How can an antibody grip a surface that mixes acidic side chains, arginines and exposed backbone with only scattered hydrophobic groups? Burying a polar group costs it its water, so the binder must offer a partner in return. This was the problem posed by a site of helix, strand and loop on an integrase zinc-binding domain-containing protein from Paragonimus skrjabini miyazakii.

Target sequence: MEKLEEQIRNGWPDNARQVSEIIRPYFKVRDELTIDSGLVFRGERLVIPRAARKLTMQEVHRSHLGVGSCTRCAKNTVYWPGMTSHIKGFVSTCTVCKQYKTRQPNELLRNEHHPQMIASM

Starting antibody Fv: VH: QVQLVQSGAEVKKPGSSVKVSCKASGGTFRNGAISWVRQAPGQGLEWMGGIILIRGTANYAQKFQGRVTITADESTSTAYMELSSLRSEDTAVYYCARPRGLQPTGTIDVWGQGTTVTVSS VL: QSVLTQPPSVSEAPRQRVTISCSGSSSNIGSDSVNWYQQLPGKAPKLLIYYNNQRHSGVSDRFSGSKSGTSASLAISGLQSEDEADYYCAAYDDSLDAAVFGGGTQLTVL

A model of the two together, with the target as the first chain:
């Protein structure tokens, strides 16, 4: 983040290859990058440094929704290069989501003739 | 390619206010920032503050907080700096400046011609 | 009482080399880049060097910049009478959240 902020204050060169390798992934959005109160923004979206991306993905996925829902949520509030791919990977490897996907819904269906369900309705 | 043309010299009494205009031409106004720097007679350069044009947010040096207001009008490509409660020590040349990037705290690429403000009784 | 410290004046003979120092702290030069401005008598400043050592478009290669730790230096080789000016270093200061300038150095070519 400090190197990105330094680049933002100095302005951007015409070609991405003239930018350091660490910052180069930000080049395509350079015209939207600002610093406000010590934080980097892409327009209104907060730019998340590498060290905070996992925690941010955990917060975006706290309701264990699918990739589409998580991506829509993140795009309204945060940004980092490759964010959509990182969210896809995070959701695909979520152990809670894998546990729910491998759950046997037939266990619930085996009990669908519960007399208690009809009486208590 | 951007040019900055400032309003003319002003003579003010202590306790009054001054509003200096800065018209930008030869480039995209919104895709940048405007900084304000002053220089008292025989003295060095002093950063006063600036505005991030794409966000519409202004930042001020602590010394001027509460007395300076920096605004912009995109429709006329003009930025303004208003300094209130003038004192004799506010006598200076006031420059507007265009940073290379989007940050008013960043490297300055283009300077206006300066506006002399004289505060005397 | 500038945040960045520069010598008030330097002088050197024509065609010689001069350096102008700029001393700061970890909150400015130590953590961010330095830029340099030239102010000819009666004129607005103009950018010479940014990003520590990058020359602005149209600036002679006789001007060069460097940074080490919390200090920076502007060097001018092959001095000419038209180099007589005030020179300012500048940087972002993260503790003040502001751009800061040196006090300026008046260069005289003898």
């Amino acid at each position: 983040m400090e190197k990105l902020e330094e680049q933002i204050r100095n302005g951007w060169p015409d070609n991405a290859r003239q930018v350091s390798e660490i910052i180069r992934p930000y080049f395509k959005v350079r015209d939207e990058l600002t610093i406000d109160s010590g934080l980097v923004f892409r327009g209104e979206r907060l730019v998340i440094p590498r060290a905070a991306r996992k925690l941010t993905m955990q917060e975006v996925h706290r309701s264990h929704l699918g990739v589409g829902s998580c991506t829509r949520c993140a795009k309204n509030t945060v940004y980092w290069p490759g964010m959509t791919s990182h969210i896809k990977g995070f959701v695909s490897t979520c152990t809670v989501c894998k546990q729910y996907k491998t759950r046997q819904p037939n266990e619930l269906l085996r009990n669908e003739h519960h007399p208690q369900m009809i009486a208590s309705m | 390619q951007v040019q900055l043309v400032q309003s003319g010299a002003e003579v003010k009494k202590p306790g009054s206010s001054v509003k200096v205009s800065c018209k930008a031409s030869g480039g995209t106004f919104r895709n940048g920032a405007i900084s304000w720097v002053r220089q008292a007679p025989g003295q060095g350069l002093e950063w006063m503050g600036g505005i991030i044009l794409i966000r519409g947010t202004a930042n001020y040096a602590q010394k001027f907080q509460g007395r300076v207001t920096i605004t912009a009008d995109e429709s006329t490509s003009t930025a303004y700096m208003e300094l209130s409660s003038l004192r004799s020590e506010d006598t200076a040349v006031y420059y507007c400046a265009r940073p290379r990037g989007l940050q008013p705290t960043g490297t300055i690429d283009v300077w206006g011609q300066g506006t002399t403000v004289t505060v005397s009784s | 009482q500038s945040v960045l410290t520069q010598p008030p004046s330097v002088s050197e003979a024509p065609r010689q080399r001069v350096t102008i120092s700029c001393s700061g702290s970890s909150s400015n030069i130590g953590s961010d880049s330095v830029n340099w401005y030239q102010q000819l008598p009666g004129k607005a400043p103009k950018l010479l060097i940014y990003y520590n050592n990058q020359r602005h478009s149209g600036v002679s290669d006789r001007f060069s910049g460097s940074k080490s730790g919390t200090s920076a230096s502007l060097a001018i080789s092959g001095l000419q009478s038209e180099d007589e000016a005030d020179y300012y270093c500048a940087a972002y200061d993260d503790s003040l959240d502001a751009a800061v300038f040196g006090g300026g150095t008046q260069l005289t070519v003898l």

None of these binders was made or assayed, and all structures and binding effects are predictions. Numbering is sequential along each chain, and residues without a heavy-chain or light-chain label belong to the target.

At the start, heavy-chain Arg55 formed salt bridges with Asp36 and Glu44, while the heavy-chain CDR-H3 loop lay across Ile8 to Asn10 and Asp31 to Ile35. The light chain met the helix bearing Glu6 and Arg9.

With heavy-chain Gly101Asp, the antibody was predicted to bind less strongly than the starting design. The glycine in CDR-H3 had only grazed Ile8 and Gly11. Aspartate packed against Gly11 and Trp12, but the pose shifted and heavy-chain Arg100 lost its hold on Asn10, suggesting little room for a side chain.

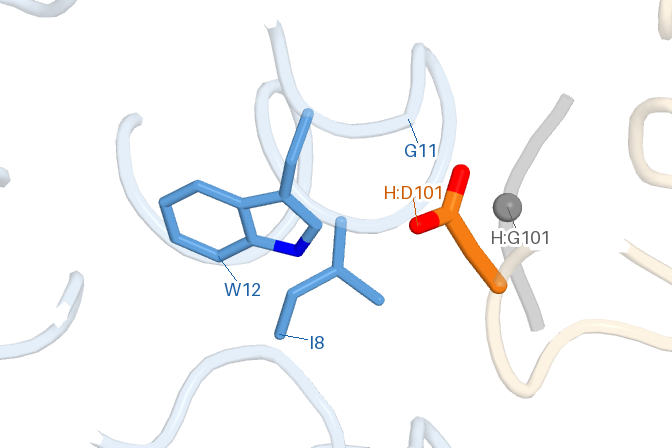
Heavy-chain Gly101Asp near Ile8, Gly11 and Trp12, with the old side chain gray, the new one orange and target residues blue. Each close-up shows one of several predicted models, with close polar atoms joined by dashes; the description keeps to bonds found in a majority of the models.

Heavy-chain Gly101Ile likely made a far poorer binder. No reliable pose emerged, so its contacts could not be read. Since charged and hydrophobic replacements both fared badly, glycine's small size or backbone freedom probably mattered.

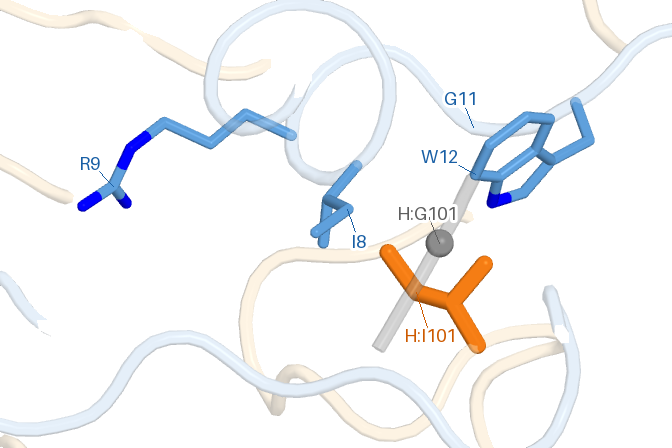
Heavy-chain Gly101Ile with Ile8, Arg9, Gly11 and Trp12.

Upon heavy-chain Arg100Trp + light-chain Ser33Val, the complex was predicted to form far less readily. Both original residues had hydrogen-bonded to Asn10, and the CDR-L1 serine also engaged Glu6. The mutant had no dependable pose, and neither mutation could be blamed alone.

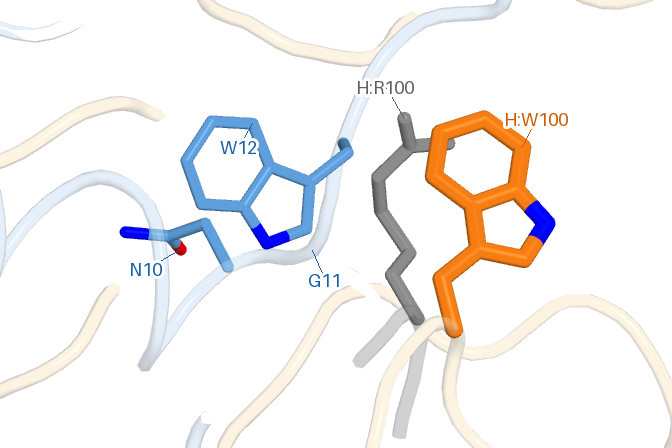
Heavy-chain Arg100Trp with Asn10, Gly11 and Trp12.

The light-chain Asp32Ile mutation seemed to help predicted binding, and this became the best design so far. The CDR-L1 aspartate had paired with Arg9 but sat near the like-charged Glu6. Isoleucine instead packed on Asn10. Relief of repulsion may have contributed, though the pose also moved, with heavy-chain Arg30 replacing heavy-chain Arg55 as the partner of Glu44.

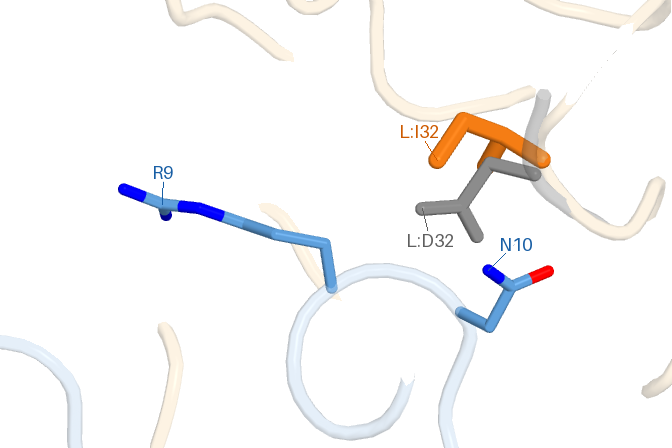
Light-chain Asp32Ile with Arg9 and Asn10, the old binder laid onto the new pose.

In modelled binding, heavy-chain Arg30Leu + Leu102Val with light-chain Tyr50Gln + Tyr92Thr fell far below the best design so far. Heavy-chain Leu30 gave up the Glu44 salt bridge, and light-chain Thr92 scarcely reached Arg9, which tyrosine had packed against and hydrogen-bonded. Heavy-chain Val102 still lay on Glu32 and Thr34, and light-chain Gln50 kept a hydrogen bond to Asp14. The lost polar contacts were plausible causes, though none was isolated.

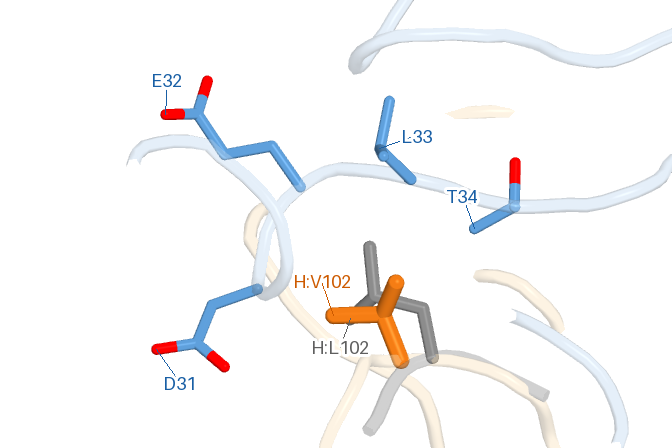
Heavy-chain Leu102Val with Asp31, Glu32, Leu33 and Thr34.

Given heavy-chain Ile54Leu, the antibody was expected to bind less strongly. In CDR-H2, isoleucine had packed on Gly43 and Glu44, which leucine hardly reached. The two are isomers, so branching probably decided the fit in this pose.

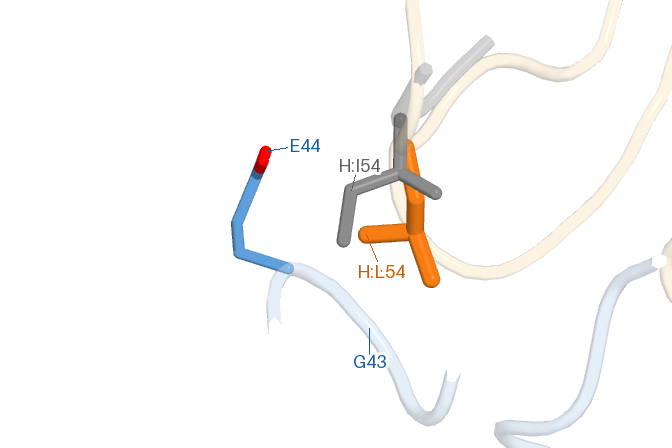
Heavy-chain Ile54Leu with Gly43 and Glu44.

Heavy-chain Arg30Tyr + Ile54Lys + Arg55Val with light-chain Tyr51Trp likely gave a much poorer binder. It could not be placed with confidence. The arginines paired with Glu44 and Asp36 were both gone, as was the CDR-L2 tyrosine that hydrogen-bonded to Gln7 and covered Asn10 through Pro13. Losing both salt bridges may have been costly, but the four mutations could not be separated.

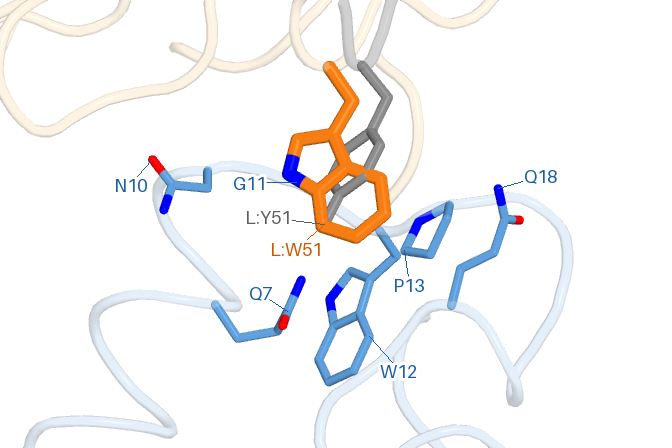
Light-chain Tyr51Trp with Gln7, Asn10, Gly11, Trp12 and Pro13.

Upon light-chain Ser33Ile, the modelled complex formed much less readily. Serine had made two hydrogen bonds with Asn10. Isoleucine merely packed on Asn10 and Gly11, while light-chain Tyr51 lost its packing on both. In this pose, the larger side chain apparently displaced a useful neighbour.

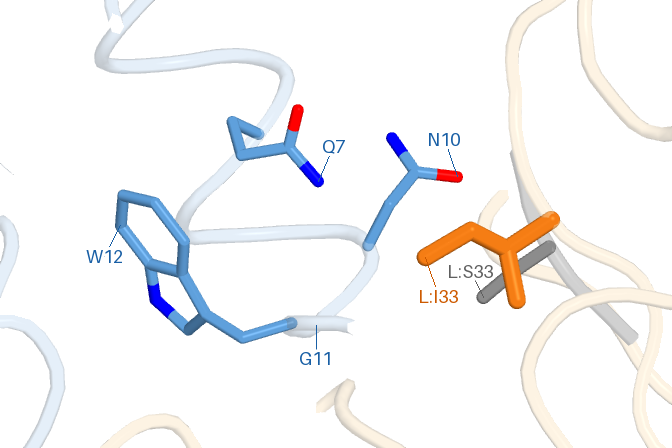
Light-chain Ser33Ile with Gln7, Asn10, Gly11 and Trp12.

Heavy-chain Pro99Gly + Leu102Asn + Asp109Gly with light-chain Ile32Asp seemed to help predicted binding, giving a new best design so far. Heavy-chain Leu102 had only packed against Asp31, Glu32 and Thr34, whereas asparagine hydrogen-bonded to the backbone of Asp31 and Leu33. An amide suits exposed peptide groups because it can both donate and accept hydrogen bonds.

The restored light-chain Asp32 regained Arg9, along with its awkward proximity to Glu6. Heavy-chain positions 99 and 109 made no steady target contact before or after. The pose shifted again, bringing heavy-chain Ile54 onto Glu32, and the gain belonged to the whole set.

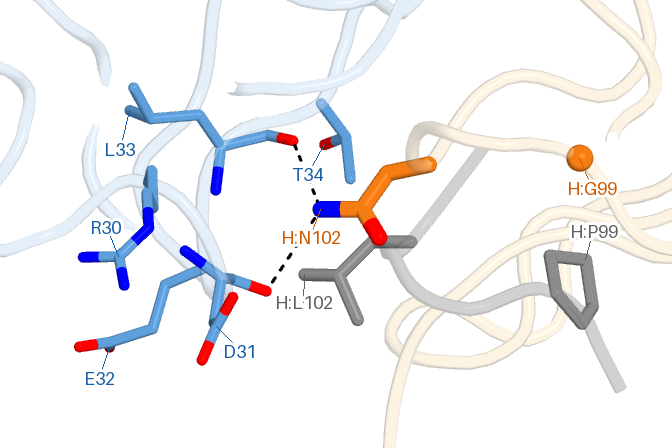
Heavy-chain Leu102Asn + Pro99Gly with Arg30, Asp31, Glu32, Leu33 and Thr34.

The heavy-chain Arg55Leu + Arg100Ile mutant greatly underperformed the best design so far in predicted binding, and yielded no trustworthy pose. Heavy-chain Arg55 had bridged Asp36 and Glu44 and bonded to the Gly43 backbone, while heavy-chain Arg100 had bonded to the Asn10 backbone. Aliphatic side chains can do neither, which probably explained the loss.

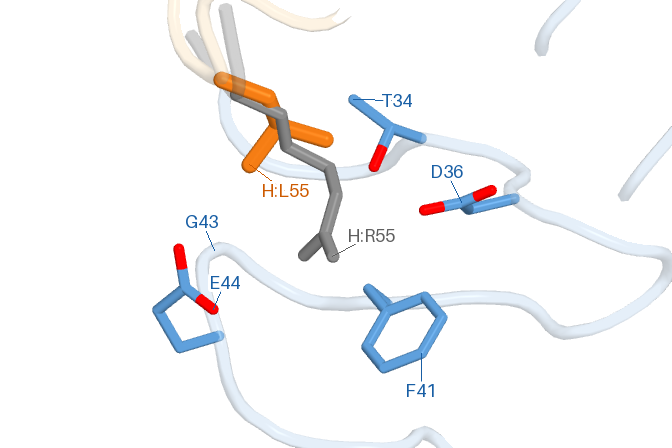
Heavy-chain Arg55Leu, laid onto the earlier pose, with Thr34, Asp36, Phe41, Gly43 and Glu44.

With heavy-chain Ile54Lys and light-chain Asp32Leu + Gln54Asn + Tyr92Arg, binding was predicted to be far weaker. The pose was too uncertain to interpret. Light-chain Asp32 and Tyr92 had both engaged Arg9, so exchanging them for leucine and a positive charge may have disfavoured that contact. Heavy-chain Ile54 had rested on Glu32, and light-chain Gln54 had no steady partner.

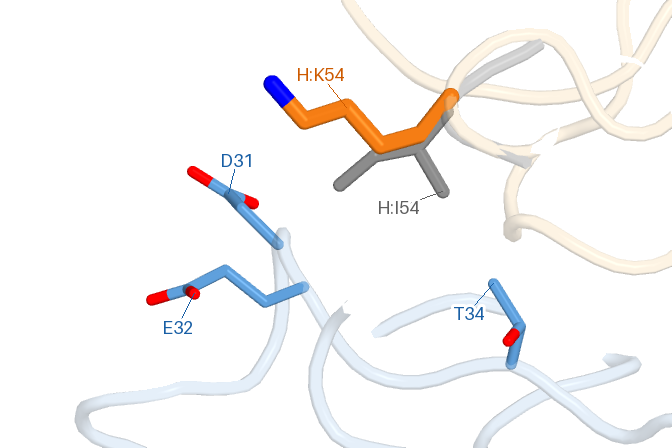
Heavy-chain Ile54Lys, laid onto the earlier pose, with Asp31, Glu32 and Thr34.

Heavy-chain Ile54Leu + light-chain Ser33Ile likely made a better binder, and became the best design so far. The leucine added Thr34 to the existing Glu32 contact. The isoleucine traded serine's hydrogen bonds for packing on Glu6 and Asn10, while light-chain Asp32 and the heavy-chain Thr107 backbone gained bonds to Asn10. Each mutation had been unfavourable alone in an earlier pose, so their value apparently depended on the new surroundings or on each other.

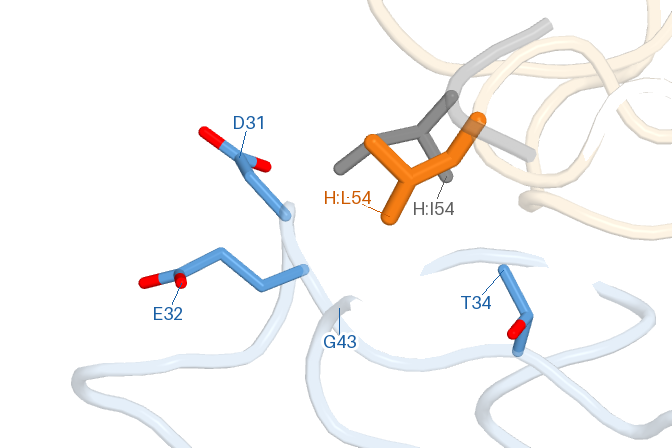
Heavy-chain Ile54Leu with Asp31, Glu32, Thr34 and Gly43.

Upon heavy-chain Arg100Ser + Gly101Glu, the complex was computed to form far less readily, with no convincing pose. The mutations removed the arginine that bonded to the Asn10 backbone and put a side chain where glycine had skirted Ile8 through Gly11. Either could have been responsible.

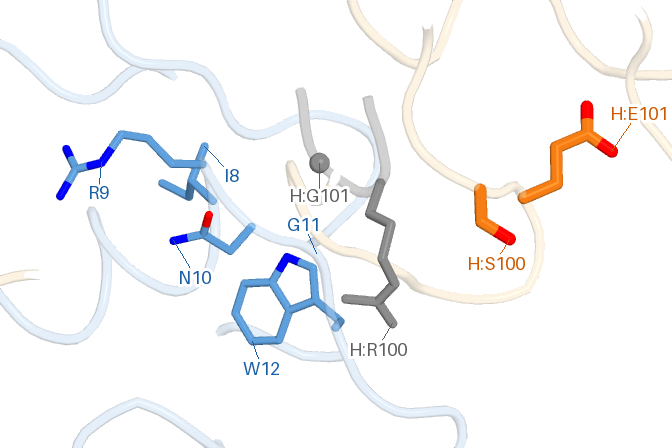
Heavy-chain Gly101Glu + Arg100Ser, laid onto the earlier pose, with Ile8 through Trp12.

Heavy-chain Gly99Ser with light-chain Ile33Ser + Gln54Asn + His56Arg seemed to hurt predicted binding. Light-chain Ser33 recovered its hydrogen bonds to Glu6 and Asn10, but light-chain Asp32 and the heavy-chain Thr107 backbone lost theirs to Asn10, and heavy-chain Asn102 lost its backbone bond to Ile8. The other three positions had no steady target contacts. This was consistent with isoleucine suiting the pose, without proving it.

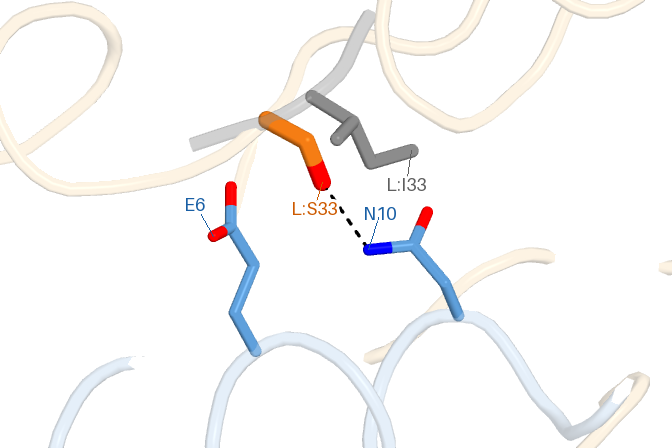
Light-chain Ile33Ser with Glu6 and Asn10.

The best design overall carried heavy-chain Ile54Leu + Pro99Gly + Leu102Asn + Asp109Gly and light-chain Ser33Ile. Its interface was modelled with confidence, and it was predicted to bind far better than the start.

Final sequence: VH: QVQLVQSGAEVKKPGSSVKVSCKASGGTFRNGAISWVRQAPGQGLEWMGGIILLRGTANYAQKFQGRVTITADESTSTAYMELSSLRSEDTAVYYCARGRGNQPTGTIGVWGQGTTVTVSS VL: QSVLTQPPSVSEAPRQRVTISCSGSSSNIGSDIVNWYQQLPGKAPKLLIYYNNQRHSGVSDRFSGSKSGTSASLAISGLQSEDEADYYCAAYDDSLDAAVFGGGTQLTVL

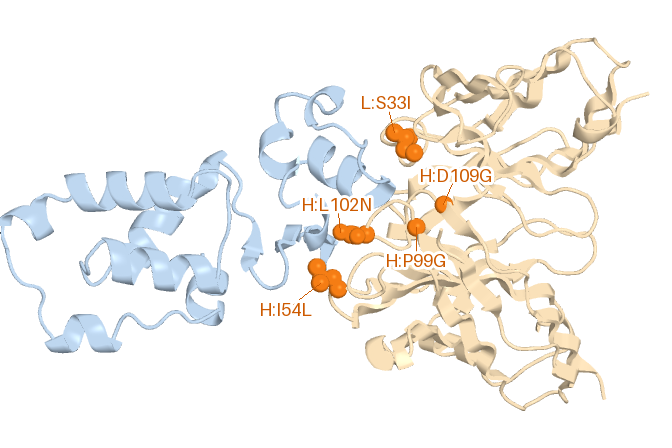
The whole final complex, with the target pale blue, the binder pale orange and side chains that differ from the start as orange spheres.

For this target, the predictions favoured arginine at heavy-chain 55 to pair with Asp36 and Glu44, and at heavy-chain 100 to reach the Asn10 backbone. The preferred CDR-H3 had glycine at 101, asparagine at 102 facing the backbone of Arg30, Asp31 and Leu33, and the original glutamine at 103 and threonine at 107 on Ile35 and Asn10, respectively. Around the helix, the favoured design used light-chain Asp32 and Tyr92 for Arg9, and light-chain Tyr51 for Gln7 and Asn10.

Aliphatic packing from heavy-chain Leu54 and light-chain Ile33 was favoured only as a pair in the later pose. The predictions argued against any side chain tried at heavy-chain 101, and against combinations that removed the interface arginines or stripped Arg9 of its partners.